Client: What surface does the binder cover on this amidotransferase from Terrilactibacillus?

Consultant: A patch of strands, loops and helical segments, where hydrophobic side chains lie among charged, mostly acidic ones. The structures are models, so every effect on binding is a prediction too.

Client: The target sequence is: MKVHIIQHVPYESPGLIEDWCHENNHALEIIKQYESDQAPNVEDVEFLVIMGGPMNIYEDNRYPWLTKEKELISDCILQGKNVFGVCLGAQLIADTLGSKIYQNKEKEIGWFPIQKCTDLNVTDHIPQELMVLHWHGDTFTLPDKATRLFESEVCENQGFIYDKHVIGLQFHVEMTEENLKEIVKHSQAEFQEKGDYIQTEQEIMKFTIPKENKTFLFGLLDKMVRK

The starting binder is: MDDERKFRRYALWYARFVFYRLRQFQEARYELARARGNGSDDDELEELREEAIYYYAQFRQAAGVFRRFMDRHGADFDLDELLDYFDDNYFFR

The two are predicted to dock like this:
């Protein structure tokens, strides 16, 4: 399958999603929005992946590519393409589906569990509880006609599925140790903030990445491709 | 009150996750003990030891997150005694 990954900053890279493409012999094109304002034609897209980033999705004036990216996402959804979004990417998907993006009651930065809300075939390989990496301050309302997949203690909408082929996850399961080092390196100001759900840099870096993050991600992406 | 119901709901989720990780560690520890008793070679024993260390780390980390959850809510749960009990009886004896 041809996979197009939109990456918004150098330090929020595809991680295990790239490994998944290589291990499954998917053709991969990474579109780096910070290097050029290029977007693929929707007819050429089979699987669109949207990575995270520090941007606010309503800052089209500051980030002119946001408008074009939202149009691409909307077109991919309407044409029945596979669409998968992480963090900012999930918020962009939710926005194109009519959701409101707003500040969550607590900023979540660090390792906290998520809970599975629904038993679906697409998530039947995923444990009821899973420790995942959080790095967000905003959240979204559940898109109309979407099913809530995951929640956390302080964020009701951690993941959703829409129309079987569109999935958004507010949290990260794609992290390698190298990716984690990069996001921590470029996010130092956030450790100066106070919050009950903000872990220290030491707590985040010393956490052993759960092996289940990979099996979660690969199983989910495999099921999206094989539907 | 709604806050108390939410606390109980998430406390159960955290506790269930901690016990899930504990069972994974116990299984890894059992497999290591069984392999030692069977005279398995050094390479197999080292792999099983690494698994046990991995699942112990996962258990301790999950327990730590649960403890901080309980602390944030001013809860009267004695997590430290539970962790000491497991350390004394399951891994460091």
């Amino acid at each position: 399958m041809k996979v197009h990954i939109i990456q918004h900053v150098p330090y929020e890279s595809p991680g295990l999603i790239e490994d998944w493409c290589h291990e499954n012999n998917h053709a991969l094109e990474i579109i780096k929005q910070y290097e050029s304002d290029q977007a693929p034609n929707v007819e050429d897209v089979e699987f669109l992946v949207i990575m995270g980033g520090p941007m606010n999705i309503y800052e089209d004036n500051r980030y002119p590519w946001l408008t074009k990216e939202k149009e691409l996402i909307s077109d991919c959804i309407l044409q029945g393409k596979n669409v998968f979004g992480v963090c900012l990417g999930a918020q962009l998907i939710a926005d194109t589906l009519g959701s409101k993006i707003y500040q969550n009651k607590e900023k979540e930065i660090g390792w906290f569990p998520i809970q599975k809300c629904t038993d679906l075939n697409v998530t039947d390989h995923i444990p009821q509880e899973l420790m995942v990496l959080h790095w967000h301050g905003d959240t979204f309302t559940l898109p109309d006609k979407a099913t809530r997949l995951f929640e956390s203690e302080v964020c009701e909408n951690q993941g959703f599925i829409y129309d079987k082929h569109v999935i958004g996850l507010q949290f990260h399961v794609e992290m390698t140790e190298e990716n984690l080092k990069e996001i921590v390196k470029h996010s130092q100001a956030e450790f100066q903030e106070k919050g009950d759900y903000i872990q220290t840099e030491q707590e985040i870096m010393k956490f052993t990445i759960p092996k289940e993050n990979k099996t979660f991600l690969f199983g989910l992406l495999d099921k999206m491709v094989r539907k | 009150m709604d806050d108390e119901r939410k606390f109980r709901r998430y406390a159960l989720w955290y506790a269930r996750f901690v016990f899930y990780r504990l069972r994974q560690f116990q299984e890894a520890r059992y497999e290591l003990a069984r392999a030692r008793g069977n005279g398995s070679d050094d390479d197999e024993l080292e792999e099983l030891r690494e698994e046990a260390i991995y699942y112990y780390a996962q258990f301790r980390q999950a327990a730590g997150v649960f403890r901080r959850f309980m602390d944030r809510h001013g809860a009267d749960f004695d997590l430290d005694e539970l962790l000491d009990y497991f350390d004394d009886n399951y891994f460091f004896r």

How do we compare mutants?

Consultant: Each is compared with the parent sequence, the best design so far. Residues numbered above 100 here belong to the target, the rest to the binder.

Client: What about arginine 9 to lysine in the first helix, with glutamine 58 to leucine in the second?

Consultant: The modelled interface improves, and this becomes the parent sequence. Lys9 only grazes Glu151, where arginine forms a salt bridge. Leu58 trades a hydrogen bond to the Thr208 backbone for packing against Thr208 and Pro210. A nonpolar side chain plausibly suits that proline, though the changes' effects can't be separated.

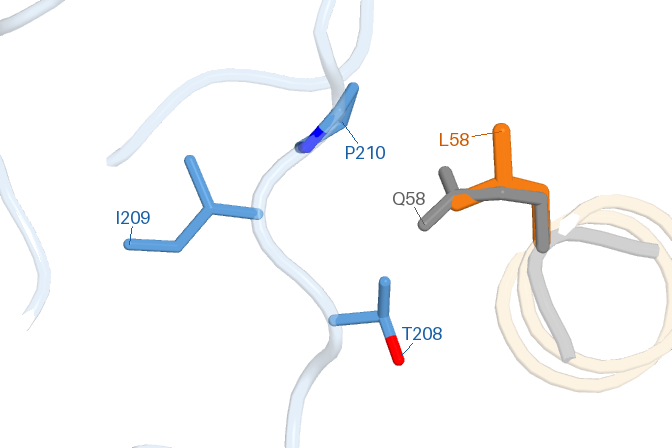
Glutamine 58 to leucine near Thr208 and Pro210, with the old side chain gray, the new orange and target residues blue. Each close-up shows one of several predicted models, with close polar atoms joined by dashes; the text counts only contacts that most of the models share.

Client: Glutamate 51 to aspartate and tyrosine 54 to asparagine, both in the second helix?

Consultant: This mutant is far less likely to bind, by the model, and has no reliable placement. In the parent sequence, Glu51 makes no steady contact, whereas Tyr54 lies against Thr208 and Lys211 and hydrogen-bonds to the Lys211 backbone. Losing that ring is the likelier cause.

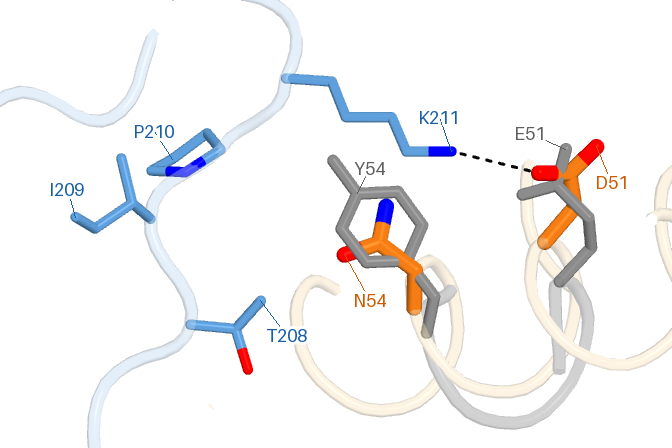
Tyrosine 54 to asparagine and glutamate 51 to aspartate, beside target residues 208 to 211.

Client: Arginine 16 to lysine and phenylalanine 17 to leucine in the first helix, plus alanine 52 to valine?

Consultant: The modelled interaction gets stronger, so all three carry forward. Lys16 rests against Glu129, without arginine's salt bridge there or its hydrogen bond to Gln115. Leu17 keeps phenylalanine's contact with Glu129 and Met131 but loses Pro113 and Leu130. Position 52 stays off the target. These contacts don't explain the gain.

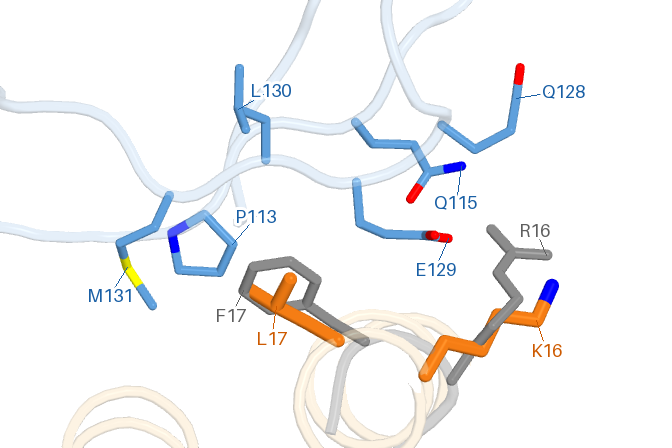
Phenylalanine 17 to leucine and arginine 16 to lysine, near Pro113, Gln115, Glu129 and Met131.

Client: Tryptophan 13 to valine, glutamate 27 to leucine and tyrosine 54 to aspartate?

Consultant: Together they are predicted to impair binding greatly. Trp13, in the first helix, hydrogen-bonds to Gln115 and covers Glu151 and Ser152; valine meets Pro113 and Glu129 instead. Position 27 makes no steady contact. Asp54 forms a salt bridge with Lys211, which may be a poor exchange for tyrosine's packing and backbone bond.

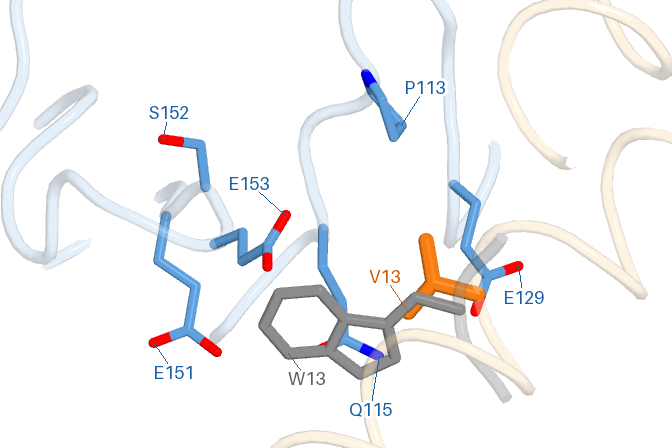
Tryptophan 13 to valine, among Pro113, Gln115, Glu129 and Glu151.

Client: Lysine 9 to histidine with arginine 21 to leucine, along the first helix?

Consultant: The modelled interface deteriorates. His9 loses lysine's faint contact with Glu151, and Leu21 gives up the salt bridge to Glu212 without finding another partner. Removing positive charge opposite an acidic surface while adding no packing could account for it.

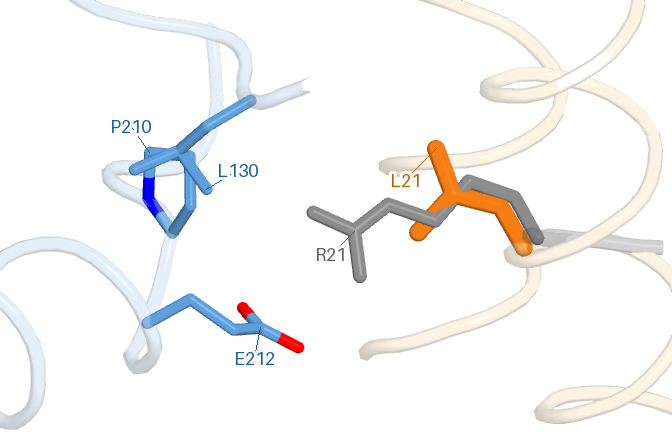
Arginine 21 to leucine, near Leu130, Pro210 and Glu212.

Client: Tyrosine 14 to phenylalanine, leucine 17 to aspartate and alanine 57 to leucine?

Consultant: It is predicted to bind much worse, with no dependable bound arrangement. Phenylalanine lacks the hydroxyl that Tyr14 offers Glu153. Aspartate would put negative charge beside Glu129 and nonpolar Met131, where Leu17 sits, and leucine adds bulk where Ala57 brushes Thr208. Any of these could contribute.

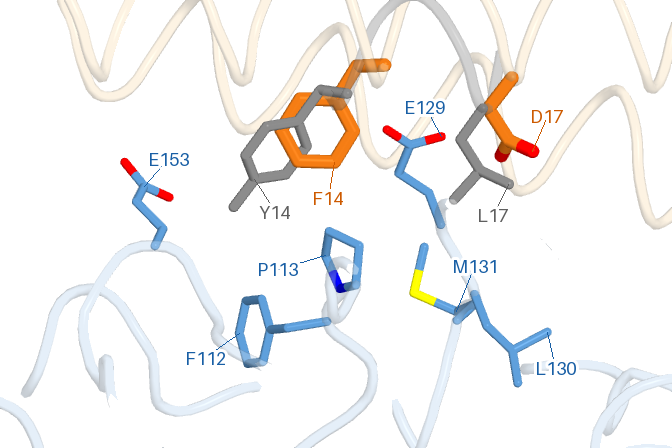
Tyrosine 14 to phenylalanine and leucine 17 to aspartate, near Pro113, Glu129, Met131 and Glu153.

Client: Tyrosine 14 to leucine, leucine 17 to valine and alanine 62 to arginine?

Consultant: The modelled interaction gets far weaker, and the binder's position is uncertain. Tyr14's ring against Pro113 and its bond to Glu153 are gone, and valine has less reach toward Met131. Ala62, in the second helix, just touches that methionine, so a long, charged arginine may not fit.

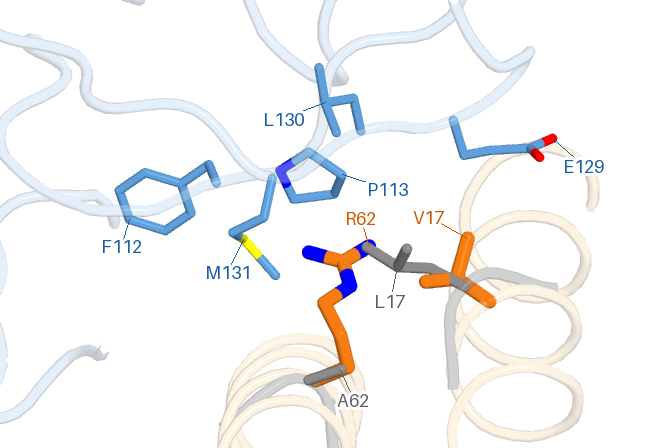
Leucine 17 to valine and alanine 62 to arginine near Glu129 and Met131, overlaid on the parent sequence's pose.

Client: Tyrosine 54 to arginine with leucine 58 to lysine?

Consultant: Binding is predicted to be severely impaired, and no convincing complex emerges. The original pair covers Thr208, Pro210 and Lys211. Flexible, positive side chains probably pack less well there and may be repelled by Lys211.

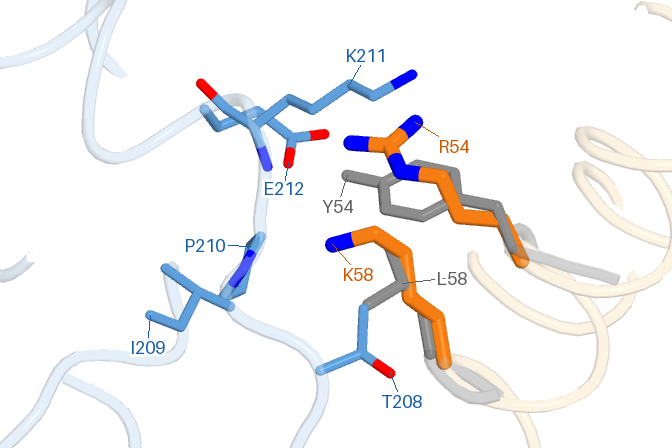
Tyrosine 54 to arginine and leucine 58 to lysine by target residues 208 to 212, overlaid on the parent sequence's pose.

Client: Arginine 21 to phenylalanine?

Consultant: This is predicted to bind better and becomes the parent sequence. The salt bridge to Glu212 gives way to light contact with Met131, Pro210 and Glu212. Elsewhere Lys9 pairs with Glu151, Trp13 reaches Glu129 and Leu17 meets Pro113. The ring may help seat the helix in a way that the earlier leucine does not.

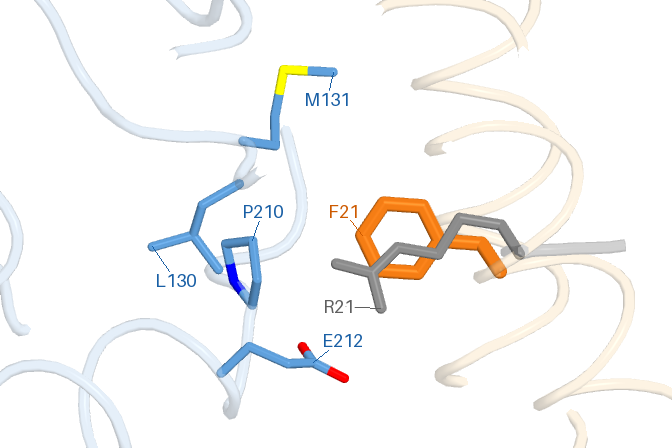
Arginine 21 to phenylalanine, near Met131, Pro210 and Glu212.

Client: Tryptophan 13 to valine on its own?

Consultant: The modelled interface is about as good, and Trp13 stays. Valine drops the contacts with Gln115, Glu151 and Ser152 but lies against Pro113 and Glu129, while binder Tyr10 takes up Ser152. That casts suspicion on Asp54 in the earlier mutant containing Val13, although the parent sequence differs.

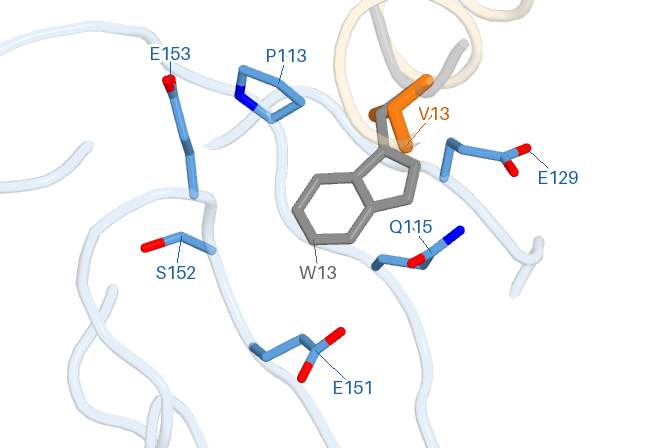
Tryptophan 13 to valine, with Pro113, Glu129, Glu151 and Ser152.

Client: Arginine 68 to histidine, in the second helix?

Consultant: Predicted binding is essentially unchanged, so arginine stays. Histidine hardly reaches Glu203, arginine's salt-bridge partner. That pairing seems to contribute little, as is common when water competes for the charges.

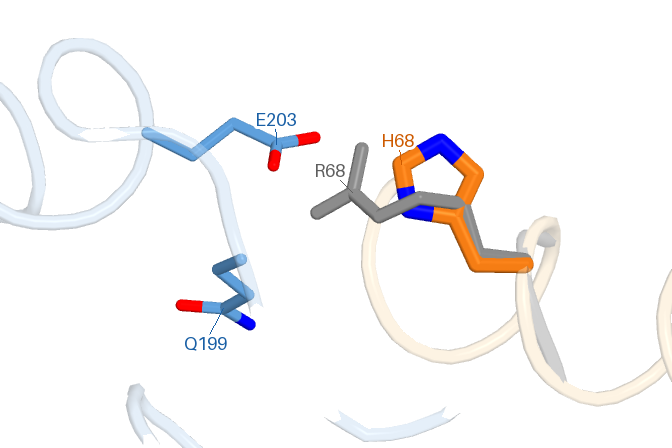
Arginine 68 to histidine, near Gln199 and Glu203.

Client: Valine 65 to leucine, in the same helix?

Consultant: The mutant is less likely to bind, by the model. Both side chains contact Met131, but the binder's hydrogen bonds shift: Tyr54 gains Glu212 and loses the Ile209 backbone, Tyr55 loses Glu212, and Gln61 loses a bond to Thr208. The extra bulk may nudge the helix out of place.

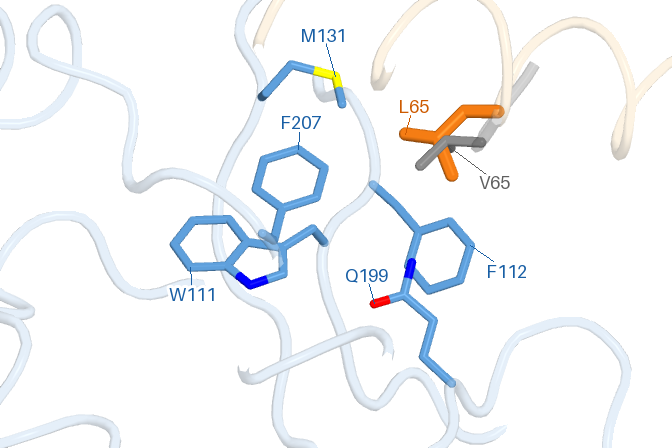
Valine 65 to leucine, among Trp111, Phe112, Met131 and Phe207.

Client: Phenylalanine 21 to leucine with valine 65 to alanine?

Consultant: The modelled interface deteriorates sharply. Leu21 loses the ring's light contacts, and Ala65 scarcely reaches Met131. The Tyr14 bond to Glu153 and the Lys16 salt bridge to Glu129 also disappear. Shrinking both side chains probably leaves the area around Met131 underfilled.

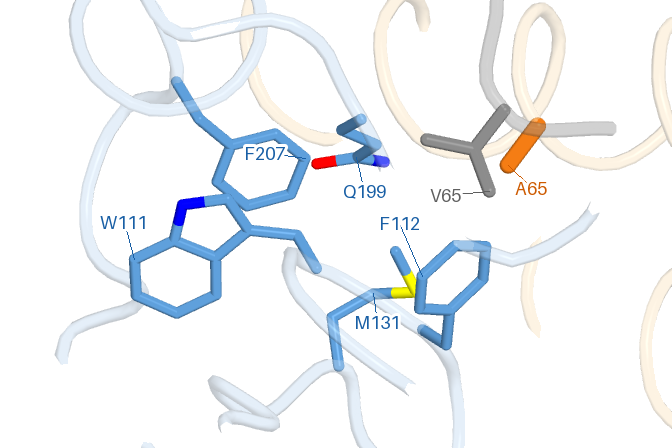
Valine 65 to alanine, near Trp111, Met131 and Phe207.

Client: Glutamate 51 to aspartate alone?

Consultant: The modelled interaction holds roughly steady, and Glu51 stays. In this parent sequence it forms a salt bridge with Lys211, which the shorter acid preserves. That points toward Asn54 as the problem in the earlier pairing.

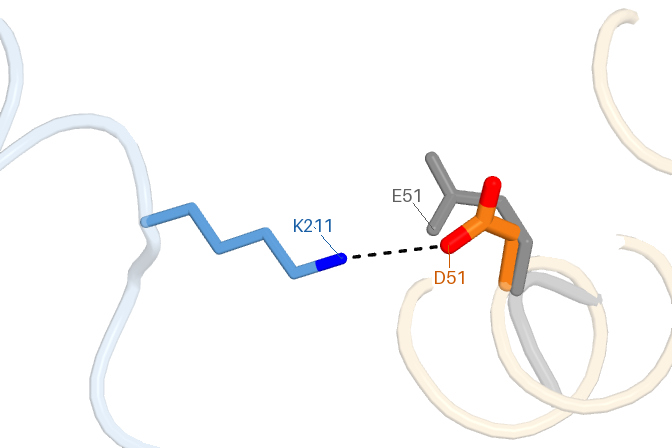
Glutamate 51 to aspartate, opposite Lys211.

Client: Tyrosine 10 to tryptophan, aspartate 41 to serine and alanine 57 to asparagine?

Consultant: This is predicted to bind worse. Tyr10, in the first helix, rests on Glu153; tryptophan also spreads over Pro113, Gln115, Glu151 and Ser152. However, Trp13 loses Glu151 and Ser152, and Tyr14 its bond to Glu153, suggesting crowding. Loop position 41 stays off the target, and position 57 still only skims Thr208.

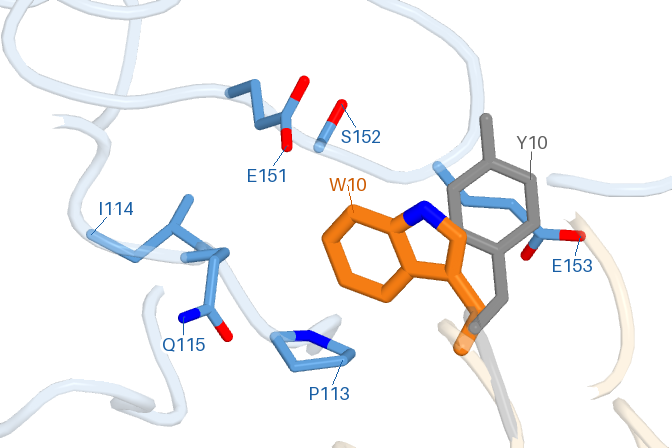
Tyrosine 10 to tryptophan, near Pro113, Gln115 and target residues 151 to 153.

Client: Arginine 72 to aspartate, late in the second helix?

Consultant: The modelled interaction gets weaker. Arginine forms a salt bridge with Glu153, lies against Asp196 and Tyr197, and hydrogen-bonds to that tyrosine. Aspartate keeps only the Asp196 contact, now between like charges, so lost attraction and new repulsion probably both count.

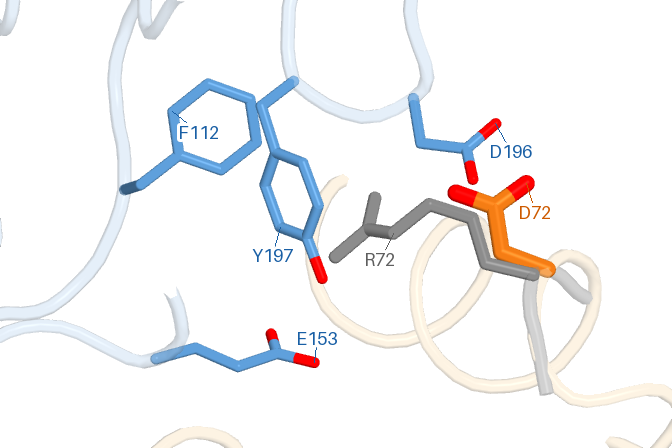
Arginine 72 to aspartate, near Glu153, Asp196 and Tyr197.

Client: Alanine 57 to asparagine with phenylalanine 91 to alanine?

Consultant: It is about as likely to bind, by the model, and neither change is kept. Position 57 grazes Thr208 either way, and loop position 91 has no steady contact. Asn57 appears tolerated, making Trp10 the likelier source of the earlier decline.

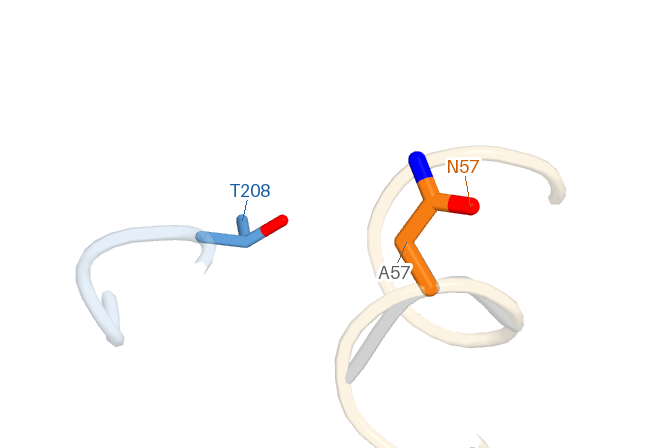
Alanine 57 to asparagine, beside Thr208.

Client: Which design comes out best?

Consultant: The one carrying Lys9, Lys16, Leu17, Phe21, Val52 and Leu58. It is predicted to bind far better than the starting binder, with a confidently modelled interface. Its sequence is: MDDERKFRKYALWYAKLVFYFLRQFQEARYELARARGNGSDDDELEELREEVIYYYALFRQAAGVFRRFMDRHGADFDLDELLDYFDDNYFFR

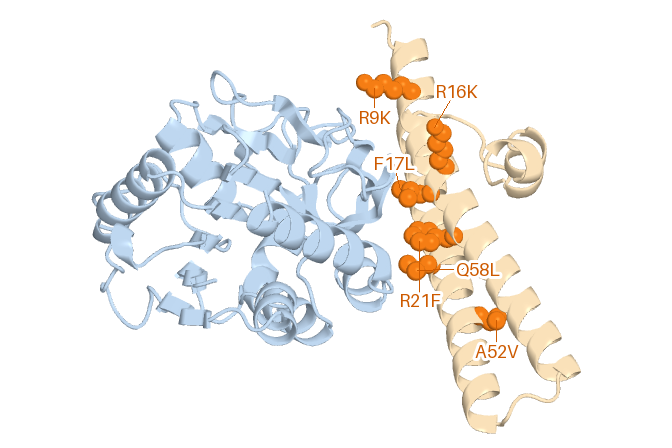
The final complex, with the target pale blue, the binder pale orange and side chains that differ from the start as orange spheres.

Client: What does this target want from a binder?

Consultant: The predictions favor well-fitted nonpolar side chains around Met131 and Pro210: Leu17, Leu58, an aromatic ring at 21, and valine rather than leucine at 65. They favor Tyr54 along the stretch from Thr208 to Lys211, Tyr14 between Pro113 and Glu153, and positive Arg72 facing Glu153 and Asp196. Evidence for 14, 17, 54 and 58 comes only from combined changes. Gln61 also hydrogen-bonds to the target backbone, but is never varied.

Positions 13, 51, 57 and 68 look more forgiving. The predictions argue against acid at 72, and probably against acid at 17, polar or charged replacements for Tyr54, excess bulk at 10 or 62, and shrinking 21 and 65 together.